# Designing an antibody against ribosomal protein uL22

The surface this antibody covers on uL22, a protein of the large bacterial ribosomal subunit, is made of helices and neighboring loops. Nonpolar side chains sit among acidic ones, with a tyrosine and a lysine also within reach.

Target sequence: MGQLRIKDKSQRDGYKPNQSIAILRYAHISPLKARLVLREIQGKDVGDALYLLAVIPKKAARIAEKVLKSVIANAEQKGLDLDRLYIKKAVADDGPILKKWIPRAHGRATMVRKRLSHITIVLEEKPEGKEEE

Starting antibody Fv: VH: EVQLVESGGGLVQPGGSLRLSCAASGFRILLNKIHWVRQAPGKGLEWVGWIRPVFDKIDYADSVKGRFTISADTSKNTAYLQMNSLRAEDTAVYYCARSYRRIYYWGQGTLVTVSS VL: DIQMTQSPSSLSASVGDRVTITCRASQDISYYLAWYQQKPGKAPKLLIYSADKLHSGVPSRFSGSGSGTDFTLTISSLQPEDFATYYCQQSYTNPWTFGQGTKVEIK

Every structure and outcome here comes from computer prediction, and none is a laboratory measurement. Antibody residues carry H: for the heavy chain or L: for the light chain, while target residues have no prefix. Numbering runs sequentially along each chain.

At the start, the heavy chain makes the contacts. Its CDR-H1 loop reaches from Asp45 and Asp48 across Val46, Leu50, Ile72 and Leu82. CDR-H2 meets Lys69, Ala73 and Glu76, CDR-H3 lies by Asp81 and Asp83, and the framework touches Tyr51. Each round modifies the running best and is compared with it.

## The CDR3 loops

Round 1 puts valine in place of H:Ile34 and lysine in place of H:Tyr100. The isoleucine has no steady target contact, while the tyrosine lies against Asp81 and hydrogen-bonds to it. The modelled interaction gets stronger, and this design becomes the running best.

H:Lys100 forms a salt bridge with Asp81, and H:Val34 stays out of contact. Elsewhere, H:Asn32 gains a hydrogen bond to Asp83, and H:Ser75 loses its backbone hydrogen bond to Tyr51. A positive charge plausibly suits this acidic loop, though neither substitution is tested alone.

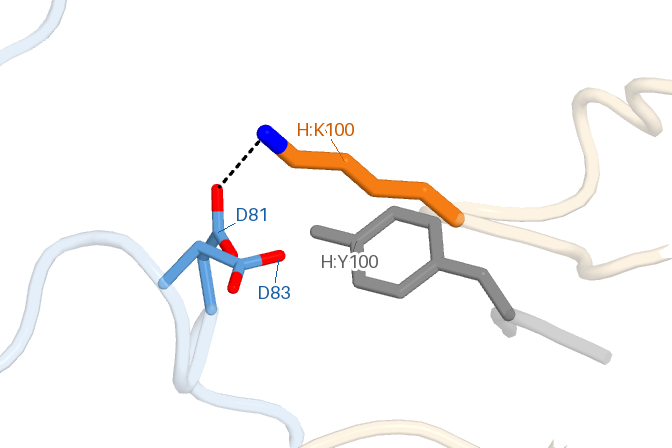
Lysine in place of H:Tyr100 near Asp81 and Asp83, with the old side chain gray, the new one orange and target residues blue. Here and below, any dashes link polar atoms that lie close in one sampled model; the discussion ignores those that don't recur across predictions.

Round 2 tries threonine in place of L:Pro95, a CDR-L3 residue with no lasting contact with uL22. Predicted binding is essentially unchanged, so the proline stays. Threonine makes no steady contact either, which probably explains the indifference.

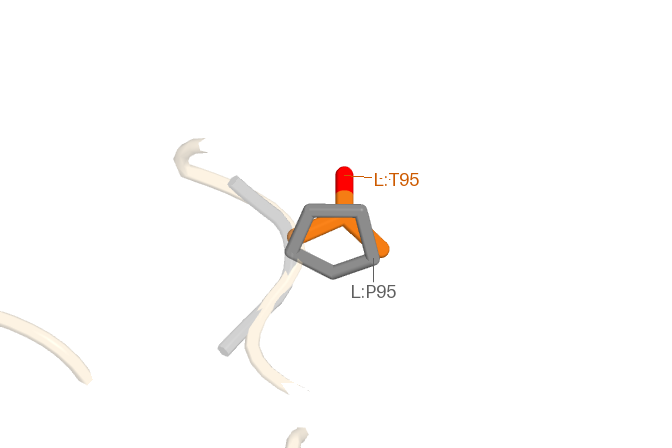
Threonine in place of L:Pro95, with no target residue close enough to draw.

## From Asp45 to Glu76

Round 3 combines aspartate in place of H:Arg28 with histidine in place of H:Arg52. The first arginine forms salt bridges with Asp45 and Asp48 and rests on Gly47, and the second pairs with Glu76. The result is a weaker modelled interaction, and the pair is dropped.

The antibody adopts a different pose, with H:Asp28 out of steady contact and H:His52 hydrogen-bonded to Asp83. An aspartate facing other aspartates would be repelled, a likely cause, although the histidine may contribute.

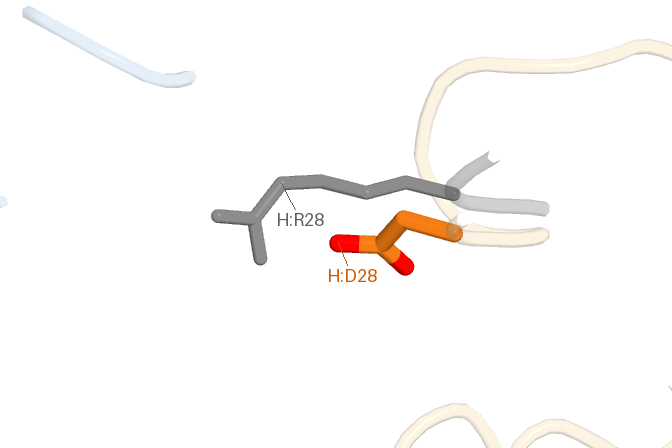
Aspartate in place of H:Arg28, with the old binder laid onto the new pose and no target residue near enough to show.

Round 4 revisits those salt-bridging arginines, with proline in place of H:Arg28 and glycine in place of H:Arg52. The modelled interaction weakens sharply, and both are discarded.

The prediction finds no reliable way to seat this variant. Neither new residue can form a salt bridge, and both could alter loop shape, since proline restricts a backbone and glycine loosens it. Their separate effects are unknown.

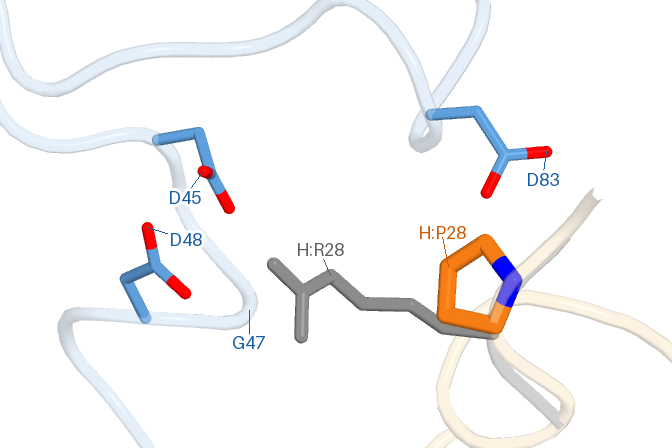
Proline in place of H:Arg28, with the variant laid onto the earlier pose beside Asp45, Gly47, Asp48 and Asp83.

Round 5 makes a single substitution, glutamine in place of H:Arg52, the partner of Glu76. The modelled interaction becomes much stronger, making this the running best.

H:Gln52 hydrogen-bonds to Glu76, so the salt bridge proves dispensable. The contacts alone do not explain so large a gain, but a shorter, neutral side chain may fit more easily while still satisfying the carboxylate. This also points suspicion toward the loss of H:Arg28 in rounds 3 and 4, without clearing histidine or glycine at H:52.

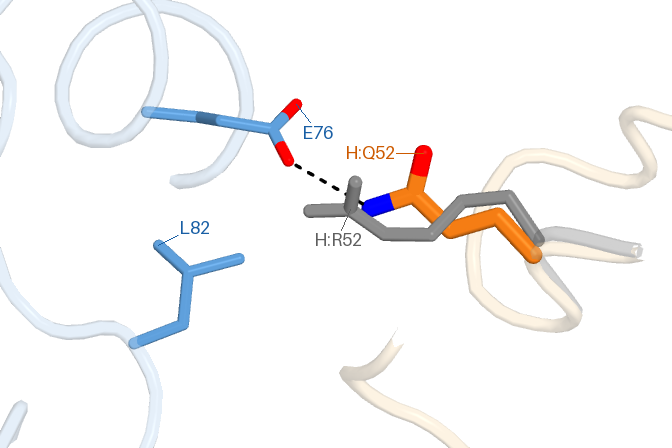
Glutamine in place of H:Arg52, shown with Glu76 and Leu82.

## The nonpolar patch around Ile72

Round 6 places glutamate in place of H:Val54, which in the running best only grazes Leu50, Lys69 and Ile72. Predicted binding falls steeply, and valine is kept.

No trustworthy pose emerges. Although glutamate could in principle pair with Lys69, its charge would sit beside leucine and isoleucine, where shedding water is probably costly. Even a lightly touching position can be selective.

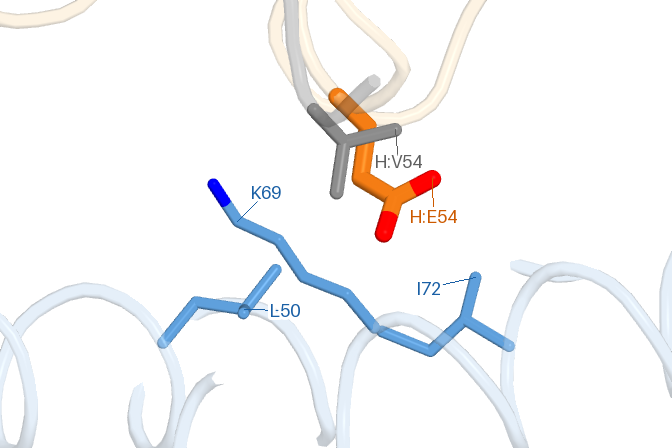
Glutamate in place of H:Val54, near Leu50, Lys69 and Ile72.

Round 7 brings alanine in place of H:Leu31 and tyrosine in place of H:Phe55. The leucine nestles against Val46 and Leu82, and the phenylalanine against Ile72 and Ala73. The modelled interaction is far weaker, so neither carries forward.

The antibody's placement is too uncertain to read contacts from. Alanine removes nonpolar bulk, and tyrosine adds a hydroxyl that needs room and a partner. Either could spoil the fit.

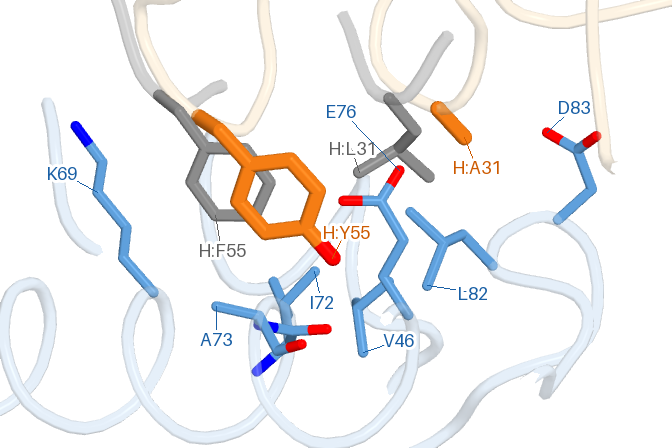
Tyrosine in place of H:Phe55 and alanine in place of H:Leu31, with the variant laid onto the earlier pose beside Val46, Lys69, Ile72, Ala73, Glu76, Leu82 and Asp83.

## CDR-H1 beside Asp83 and Glu76

Round 8 tests lysine in place of H:Asn32, which hydrogen-bonds to Asp83. This weakens the modelled interaction greatly, and the asparagine remains.

H:Lys32 does form a salt bridge with Asp83, but H:Arg98 loses its own. In the running best, H:Arg98 already pairs with Asp83, and H:Lys100 reaches both Asp81 and Asp83. Another positive side chain probably competes with them.

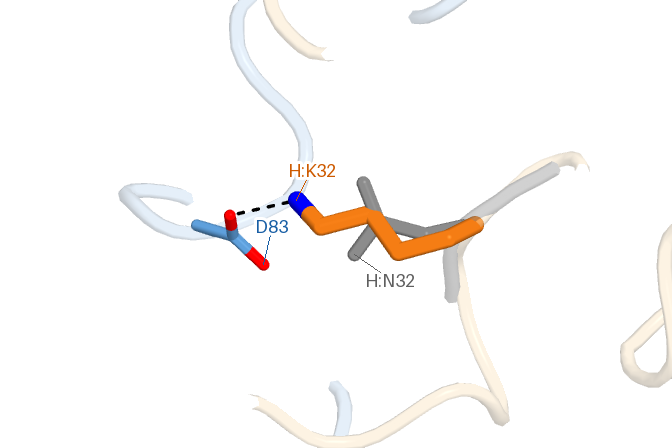
Lysine in place of H:Asn32, next to Asp83.

Round 9 pairs leucine in place of H:Phe27 with glycine in place of H:Asn32. The phenylalanine just brushes Asp83, the asparagine's hydrogen-bond partner. The modelled interaction holds about level, and the running best stands.

H:Leu27 also brushes Asp83, H:Gly32 has no steady contact, and H:Lys100 and H:Arg101 now press against Asp81. The asparagine's hydrogen bond seems expendable in this combination, perhaps because the new packing compensates.

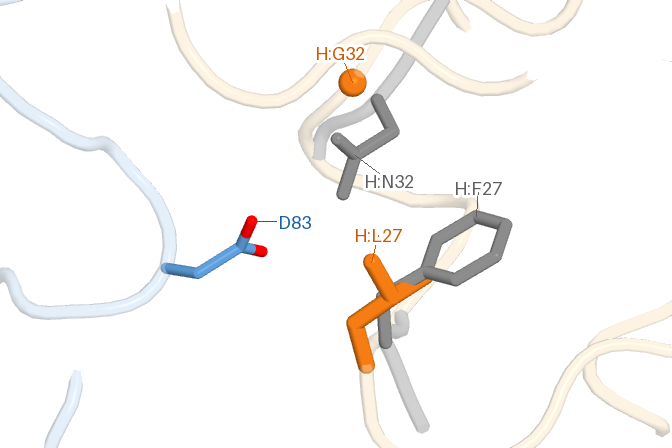
Glycine in place of H:Asn32 and leucine in place of H:Phe27, shown with Asp83.

Round 10 introduces tryptophan in place of H:Lys33, which makes only glancing contact with Glu76. The modelled interaction gets weaker, so lysine is retained.

Tryptophan touches Glu76 just as lightly, leaving no clear explanation in the contacts. Its bulk, or the loss of a positive charge near the glutamate, may be responsible.

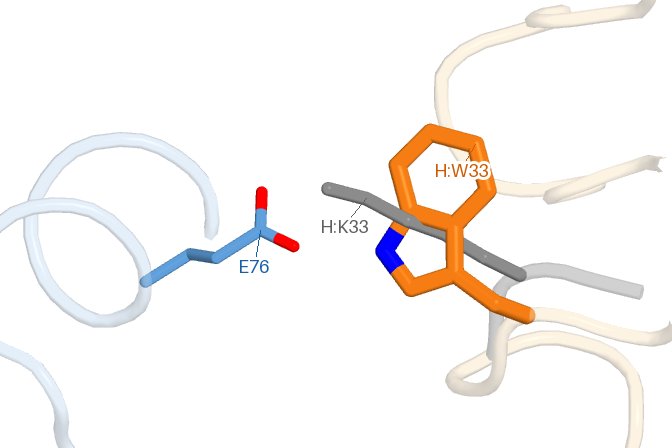
Tryptophan in place of H:Lys33, near Glu76.

Round 11 returns to the hydrogen bond with Asp83, using arginine in place of H:Asn32. A large drop in predicted binding follows, and the substitution is set aside.

H:Arg32 bridges to Asp81 and Asp83, while H:Lys100 loses its salt bridge with Asp83. As in round 8, the newcomer displaces an existing partner. With glycine tolerated in round 9, the likely trouble is crowding by a long, positive side chain.

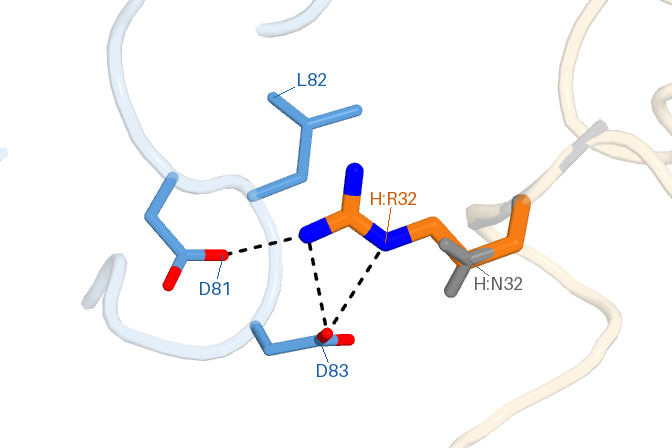
Arginine in place of H:Asn32, beside Asp81, Leu82 and Asp83.

## CDR-H3 and the helical contacts

Round 12 uses leucine in place of H:Arg98 and phenylalanine in place of H:Lys100. The arginine forms a salt bridge with Asp83, and the lysine with Asp81 and Asp83. The modelled interaction comes out weaker, and both charged residues stay.

H:Leu98 has no stable contact, H:Phe100 lies against Asp83, and H:Leu31 gains packing on Ile72. Nonpolar contact apparently cannot replace the charge pairing, though the loss cannot be assigned to either position.

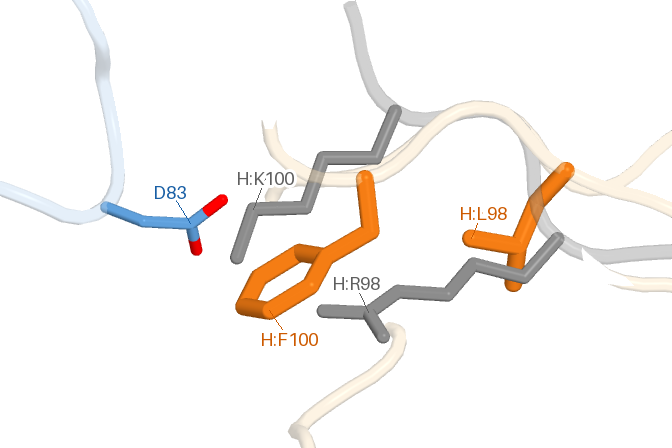
Phenylalanine in place of H:Lys100 and leucine in place of H:Arg98 near Asp83, with the old binder laid onto the new pose.

Round 13 tries valine in place of H:Phe55, whose ring covers Ile72 and Ala73. The modelled interaction becomes much weaker, and phenylalanine is kept.

H:Val55 makes no steady contact, and H:Thr74 loses its backbone hydrogen bond to Tyr51. A new salt bridge between H:Lys33 and Glu76 does not make up the difference. Valine is nonpolar but probably too short to reach the helix.

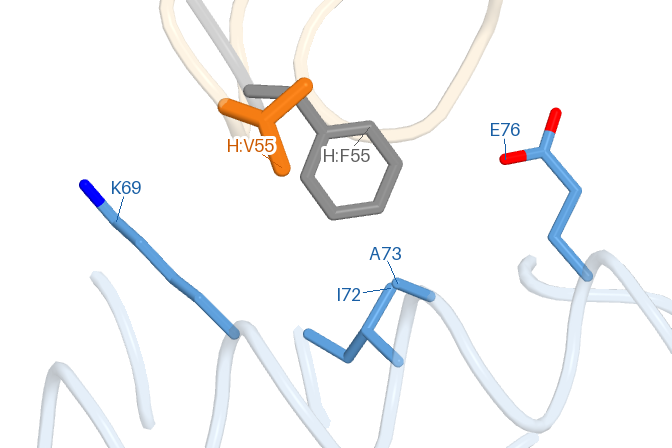
Valine in place of H:Phe55, facing Lys69, Ile72, Ala73 and Glu76.

Round 14 puts methionine in place of H:Leu30, which sits against Leu50, and proline in place of H:Lys100, the partner of Asp81 and Asp83. Predicted binding weakens, leaving the running best as it is.

H:Met30 only skims Leu50, H:Pro100 brushes Glu76, and H:Arg28 gains a backbone hydrogen bond with Asp83. Looser packing and the missing salt bridges could each account for the decline.

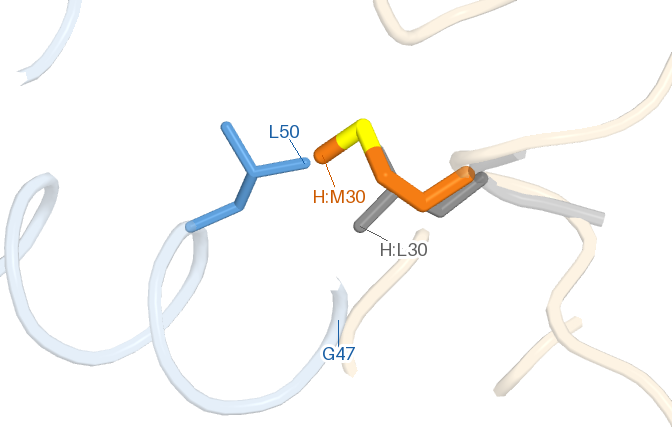
Methionine in place of H:Leu30, near Gly47 and Leu50.

## What uL22 wants from a binder

The best design overall comes from round 5 and carries H:Val34, H:Gln52 and H:Lys100. Its interface is predicted with confidence, and its modelled interaction is much stronger than the starting antibody's.

Final sequence: VH: EVQLVESGGGLVQPGGSLRLSCAASGFRILLNKVHWVRQAPGKGLEWVGWIQPVFDKIDYADSVKGRFTISADTSKNTAYLQMNSLRAEDTAVYYCARSKRRIYYWGQGTLVTVSS VL: DIQMTQSPSSLSASVGDRVTITCRASQDISYYLAWYQQKPGKAPKLLIYSADKLHSGVPSRFSGSGSGTDFTLTISSLQPEDFATYYCQQSYTNPWTFGQGTKVEIK

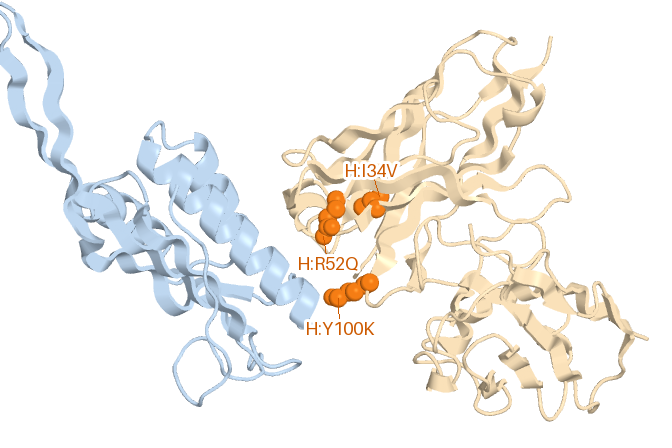
The whole final complex, with the target pale blue, the binder pale orange and side chains that differ from the start as orange spheres.

The predictions favor a nonpolar core flanked by well-placed positive charges. H:Phe55 supplies a large ring for Ile72 and Ala73. H:Leu30 covers Leu50 and H:Leu31 covers Val46 and Leu82, while framework residue H:Thr74 makes a backbone hydrogen bond with Tyr51. H:Arg28 pairs with Asp45 and Asp48, and H:Arg98 and H:Lys100 serve the Asp81 and Asp83 loop. The case for these leucines and charges rests on paired substitutions, so it is less direct.

Acidic residues do not always call for more positive charge. Opposite Glu76, the predictions strongly prefer neutral glutamine to arginine at H:52, and beside Asp83 they favor a small, uncharged residue at H:32. They argue against lysine or arginine at H:32, tryptophan at H:33, a negative charge at H:54 and shrinking H:Phe55 to valine.